# Designing a minibinder against a GOLD domain-containing protein

Our target is a GOLD domain-containing protein from Gammaproteobacteria.

Target sequence: MKTIKKVLPLVAGLVVFIPLSHAHYPILNCTVGNNEKAPHQVRCEASFSNRAKAPNVIMEVYSEDDEVISEGHTDNDSIYTFDRPEGVYFIIMDAGPGHVLEISDEEVVEI

Starting binder: QLPGIDYDEYQRFLRERLAEAAAARRRRRRYASSGSGRSPSRSERRRRRRELRQQIFREYVRIVERRRASAAAAQ

Predicted complex (target, then binder):
């Protein structure tokens, strides 16, 4: 037996939940101008890469100075809406540690 | 969700630490005024925000682990 200890089982306690390179990740599709009665409203539809719906997921909208502009949760249809900010902003979908997505205002599609 | 994590507590902890970091950045901007160079790009800021959230999560995990070790030692 030349090798030292065999494989060590992962320690008890809390495991760092970081590198999970697999297909289950958050997805966010945001558009503006999809409602002619509210042309300034941004509408985001949340989901996961496995086509799962994302109702009641934390949504946050920030200015470029990291000030909160809008915060809430997706509804039962996995939709979150907010008034389009005047300046640069970014959108956070937070479904828990390891499942956080940020998109830039540049990724919001104008219809 | 991770076993044994109080999601609401973690979210409060995260929110507080993000706010502290934002306040610290505002203070530093006073010293990095004109002539100090270029502002970081949007993609670099996005990367920094992601890294900050990961750091905050690791810090929270350490706190929870210490709490559990203390509770176990008291039994």
């Amino acid at each position: 037996m030349k090798t030292i200890k065999k494989v060590l089982p992962l320690v008890a306690g809390l495991v760092v939940f970081i590198p999970l390179s697999h297909a289950h990740y958050p997805i966010l599709n945001c558009t503006v101008g999809n409602n002619e009665k509210a042309p300034h409203q941004v509408r985001c539809e949340a989901s996961f890469s496995n086509r799962a719906k994302a109702p009641n997921v934390i949504m946050e909208v920030y200015s470029e100075d990291d000030e909160v502009i809008s915060e809430g949760h997706t509804d039962n249809d996995s939709i979150y809406t907010f008034d389009r900010p005047e300046g640069v902003y970014f959108i956070i979908m937070d479904a828990g540690p390891g499942h956080v997505l940020e998109i830039s205002d540049e990724e919001v599609v104008e219809i | 969700q991770l076993p044994g994590i109080d999601y609401d507590e973690y979210q409060r902890f995260l929110r507080e630490r993000l706010a502290e970091a934002a306040a610290a950045r505002r203070r530093r901007r006073r010293y990095a005024s004109s002539g100090s160079g270029r502002s970081p790009s949007r993609s670099e800021r996005r990367r920094r925000r992601r890294e900050l959230r990961q750091q905050i999560f690791r810090e929270y995990v350490r706190i929870v682990e210490r709490r559990r070790a203390s509770a176990a030692a008291a039994q």

Every structure here is a computed model, and every binding outcome is a prediction, with nothing measured.

## 1. Y7F, R25E and R68K

We begin with Y7F and R25E in the binder's first helix and R68K in its second. Predicted binding is weaker. F7 settles against target A95 and G96, and position 68 makes no lasting contact either way. But E25 gives up a salt bridge to target D66, the binder shifts, and its R46 loses target E107. Putting an acid near an acid may be the cost, though we cannot separate the swaps. The starting sequence remains our working design.

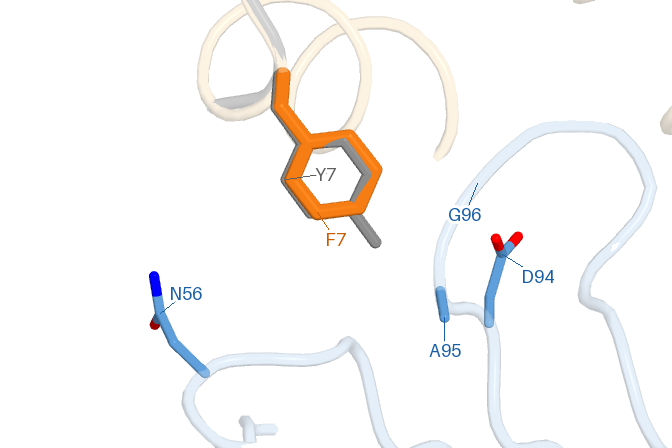
Y7F, with the old binder overlaid on the new pose, the old side chain gray, the new one orange, and target N56, D94, A95 and G96 blue. Each close-up shows one of several predicted models, with close polar atoms joined by dashes; the text follows the consensus of the predictions, so the two can differ.

## 2. Y7W

Now take Y7W alone, which is predicted to bind worse. The tyrosine only grazes target P97, while the larger tryptophan rests on target G96. Over in the second helix, however, binder R42 loses its hold on target S104, D105 and E106. Local packing seems to come at a price elsewhere, so we keep the tyrosine.

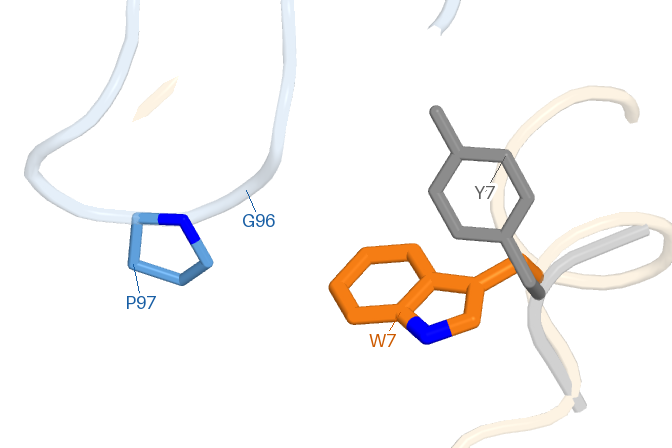
Y7W beside target G96 and P97, with the old binder overlaid on the new pose.

## 3. R42K, R46V and R58D

In the second helix we combine R42K, R46V and R58D, and computed binding goes down. K42 keeps the salt bridge to target E106 but lets go of S104 and D105. V46 still leans on target E102, yet its side chain can neither hydrogen-bond to that backbone nor pair with target E107. Position 58 stays out of steady contact. The missing polar links are a plausible reason, and we drop this variant.

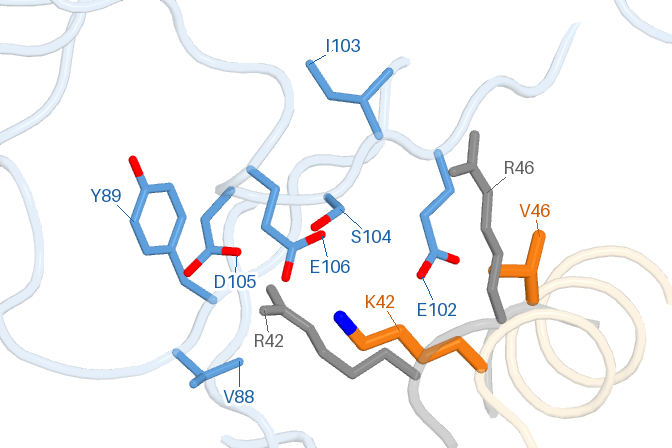
R42K and R46V among target residues including E102, S104, D105 and E106.

## 4. L18Q and R49G

Here we make one swap in each helix, L18Q and R49G. The pair is predicted to be severely damaging. In the working design, L18 just brushes target Y62, whereas R49 lies against target F90 and pairs with E102. Glycine can do neither job, which makes it the likelier cause. The variant cannot be placed reliably on the target, so we have no new contacts to check.

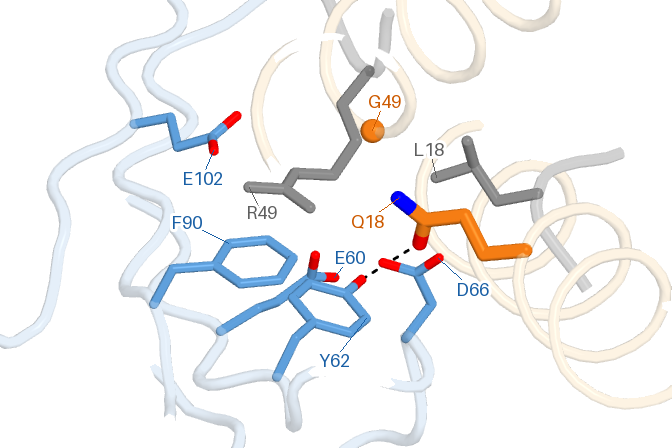
R49G and L18Q with target E60, Y62, D66, F90 and E102.

## 5. Y7F, R29H and R49K

With Y7F, R29H and R49K, predicted binding is far weaker. No dependable arrangement emerges, so we reason from the old contacts. Binder Y7 hardly meets target P97, but R29 pairs with target D65, and a shorter, mostly neutral histidine is a poor substitute. K49 keeps its charge but lacks arginine's flat guanidinium group, which may matter beside target F90 and E102. The working design stands.

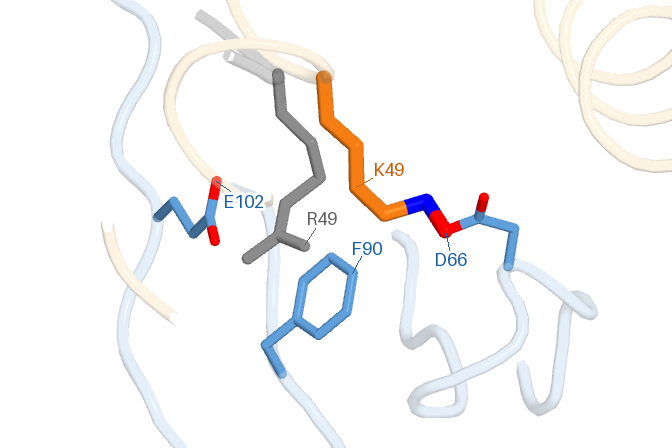
R49K with target D66, F90 and E102.

## 6. F57L

Next comes F57L in the second helix, and it is predicted to boost binding. Leucine sits against target P97 just as phenylalanine does, and binder R53, a helical turn away, gains packing against target V100. Perhaps the smaller side chain lets this stretch settle more snugly while still covering the nonpolar proline ring. F57L joins the working design.

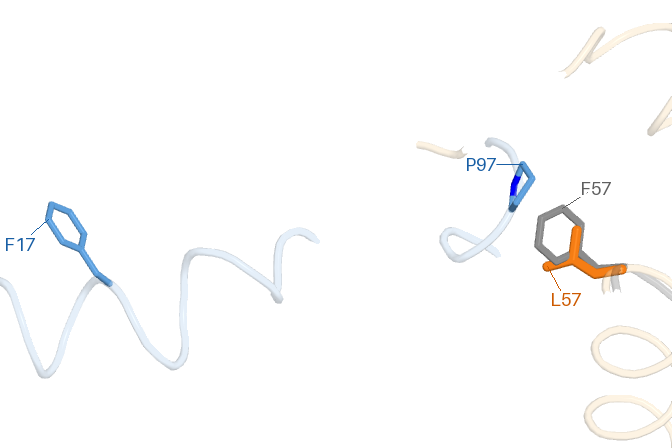
F57L with target F17 and P97.

## 7. Y7D, R25S and Q55R

On that background we try Y7D, R25S and Q55R. Computed binding goes down sharply. In the working design, Y7 now rests on target P97, R25 pairs with target D66, and Q55 has no regular partner. The variant's position is uncertain, but trading an aromatic ring for a small acid beside a proline, on an already acidic target, looks costly. We set it aside.

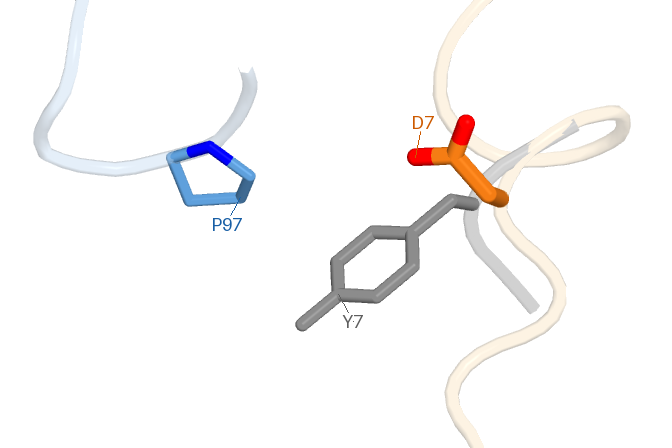
Y7D near target P97, with the variant overlaid on the earlier design's pose.

## 8. R46E and R53G

What about R46E and R53G, both in the second helix? They are predicted to diminish binding greatly. R46 normally holds target E102 and E107, while R53 bridges to target E60 and D94 and touches V100. Reversing one charge and deleting the other side chain probably undoes that network, although we get no trustworthy complex to inspect. Both arginines stay.

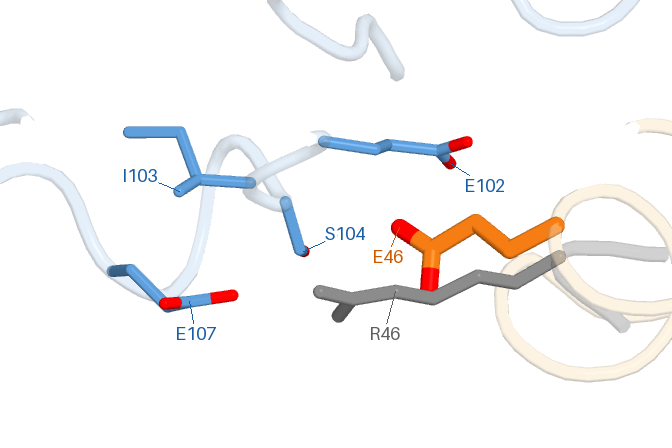
R46E near target E102, I103, S104 and E107, with the variant overlaid on the earlier design's pose.

## 9. R15L, A22I and R26L

Turning to the first helix, we make R15L, A22I and R26L, a variant predicted to bind much worse. Leucine cannot reproduce R15's salt bridge to target E60 or R26's hydrogen bond to the backbone of target D65. Isoleucine adds bulk where A22 skims target D66. With the binding mode unresolved, we can only infer that greasy side chains suit this acidic patch poorly. We keep none of them.

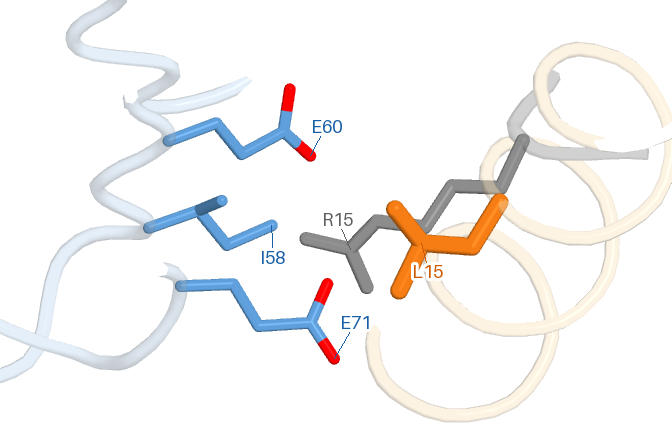
R15L with target I58, E60 and E71.

## 10. R49N

This variant carries only R49N, and predicted binding is much weaker. Asparagine is short and neutral, so it is unlikely both to lie along target F90 and to reach E102 as arginine does. The binder no longer finds a convincing placement. Because this swap stands alone, it shows R49's importance in the models and supports our suspicions about variants 4 and 5.

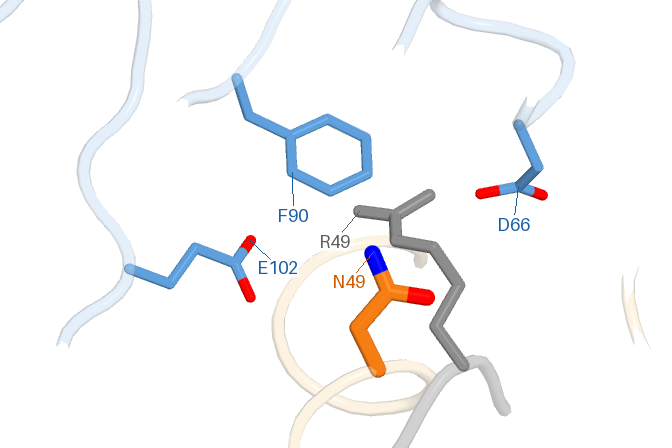
R49N with target D66, F90 and E102.

## 11. R42M

Consider R42M, again by itself. It is predicted to be highly damaging. R42 hydrogen-bonds to target S104 and forms salt bridges with D105 and E106, while methionine finds no lasting partner. Binder R46 also loses its bond to the backbone of target E102, and new packing between binder L2 and target P97 does not compensate. Length without charge appears insufficient here, so R42 stays.

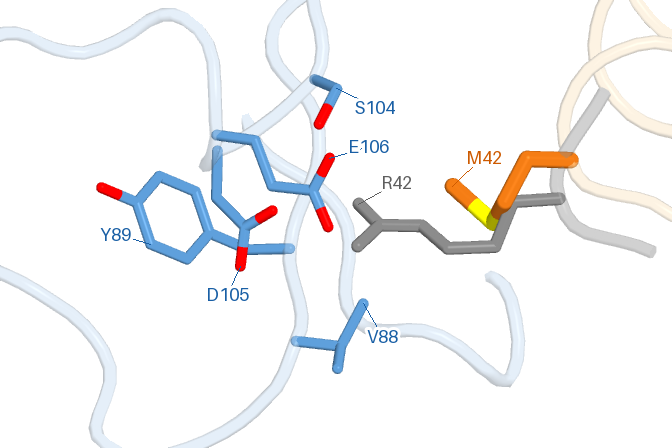
R42M with target V88, Y89, S104, D105 and E106.

## 12. R15N, R45Y and R53M

When we combine R15N, R45Y and R53M, computed binding goes down steeply. Binder R15 and R53 both pair with target E60, R53 also reaches target D94, and R45 hydrogen-bonds to the backbone of target E64. All the replacements are neutral, which may leave those acids without partners. The modeled placement is too uncertain to say more, and the working design is unchanged.

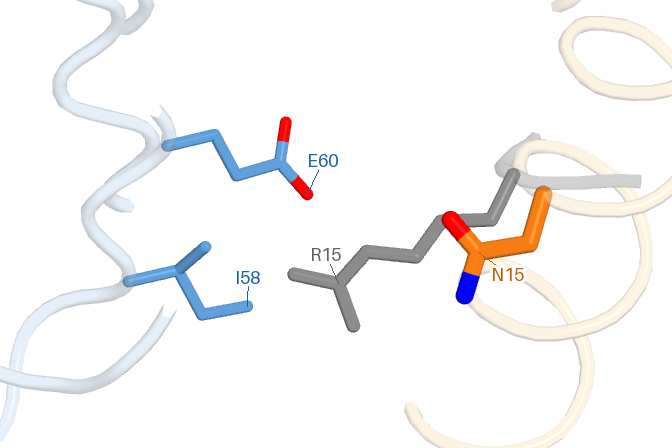
R15N near target I58 and E60, with the variant overlaid on the earlier design's pose.

## 13. Q11M, R15K and R29H

Along the first helix we now make Q11M, R15K and R29H. The result is predicted to bind far worse. M11 nestles against target I58 and D94 but loses glutamine's hydrogen bond to D94. K15 only grazes target E60 and E71, and H29 gives up the salt bridge to target D65. Polar contacts weaken at every changed position, so no single swap takes the blame as we discard the set.

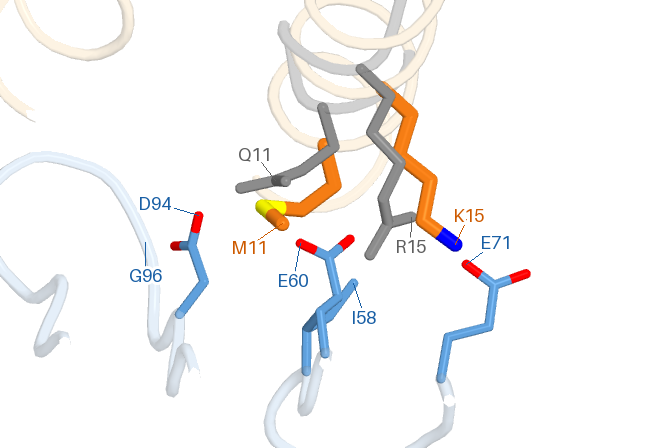
Q11M and R15K with target I58, E60, E71, D94 and G96.

## 14. R26D, R29P and R49P

Our next swaps are R26D, R29P and R49P, which are predicted to diminish binding severely. They remove the arginines that hold target D65 by its backbone and side chain, along with the one serving target F90 and E102. We have no reliable view of the new complex. Aspartate may repel the target's acidic loop, and a proline in each helix may distort the binder itself. None is carried forward.

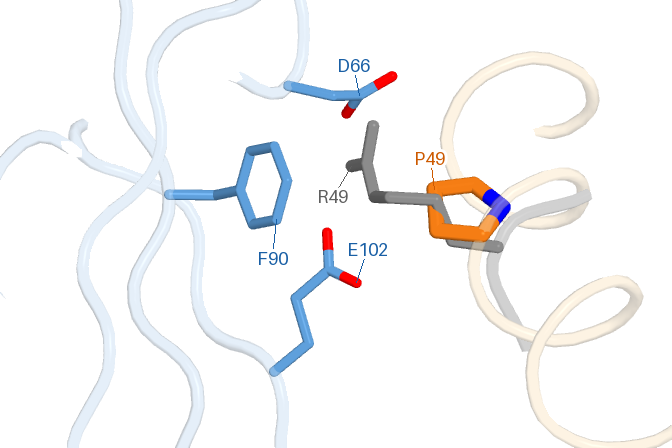
R49P near target D66, F90 and E102, with the variant overlaid on the earlier design's pose.

## 15. L2M and R15K

Now we pair L2M, in the binder's opening loop, with R15K. Computed binding goes up. M2 lies against target P97, whereas leucine has no steady contact. K15 forms salt bridges with target E60 and E71, where the working design's arginine reaches only E60. Either swap could be responsible. Notice that R15K also appears in variant 13, so its contacts seem to depend on its company. Both swaps enter the working design.

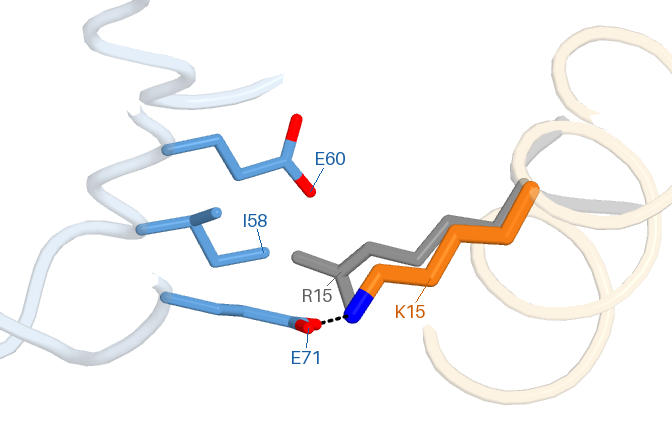
R15K with target I58, E60 and E71.

## 16. I5F, R25S and Q55R

To this we add I5F, R25S and Q55R, a combination predicted to be advantageous. In the opening loop, F5 gains packing on target P97 that isoleucine lacks, while binder M2 leaves that proline. S25 loses the salt bridge to target D66, binder K15 loses target E60, and position 55 remains without a steady partner.

An aromatic ring against proline may outweigh those losses, though no variant isolates it. R25S and Q55R also appear in variant 7, which points toward Y7D as the trouble there, albeit on a different background. We keep all three swaps.

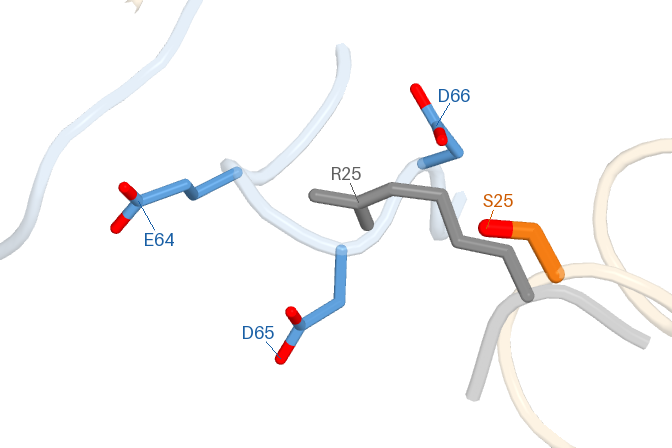
R25S with target E64, D65 and D66.

## What this target wants from a binder

The best design overall carries L2M, I5F, R15K, R25S, Q55R and F57L. Its predicted binding is far stronger than the starting binder's, and its interface is modeled with confidence.

Final sequence: QMPGFDYDEYQRFLKERLAEAAAASRRRRRYASSGSGRSPSRSERRRRRRELRQRILREYVRIVERRRASAAAAQ

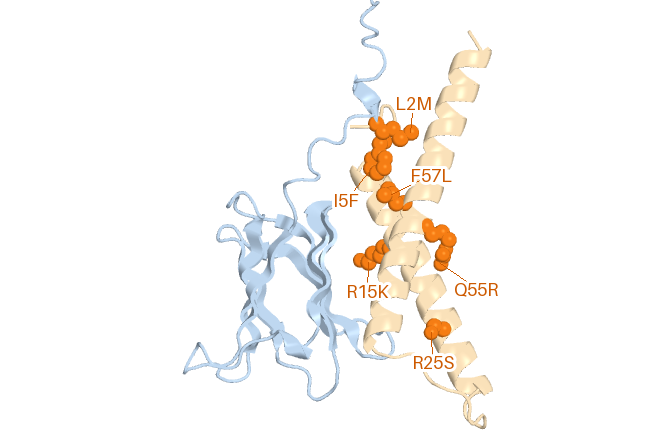
The whole final complex, with the target pale blue, the binder pale orange, and side chains that differ from the start as orange spheres.

The predictions favor a row of arginines on the binder's second helix, facing the target's acids. The evidence is clearest for R42, which meets target S104, D105 and E106, and for R49, which meets target D66, F90 and E102. Binder R46, at target E102 and E107, and binder R53, at target E60, D94 and V100, look important too, though we change them only in combinations.

Along the first helix, the favored design keeps Q11 against target I58, a positive K15 at target E71, and R26 and R29 at target D65. Binder R25 can be spared, at least in the final combination. Around target P97, the predictions favor aromatic and nonpolar packing, supplied by binder F5, Y7, Y10 and L57, with leucine preferred over phenylalanine at 57.

They argue against neutralizing the key arginines, facing acids with acids, and putting tryptophan at binder position 7. Aspartate at that position and prolines within the helices are probably best avoided too.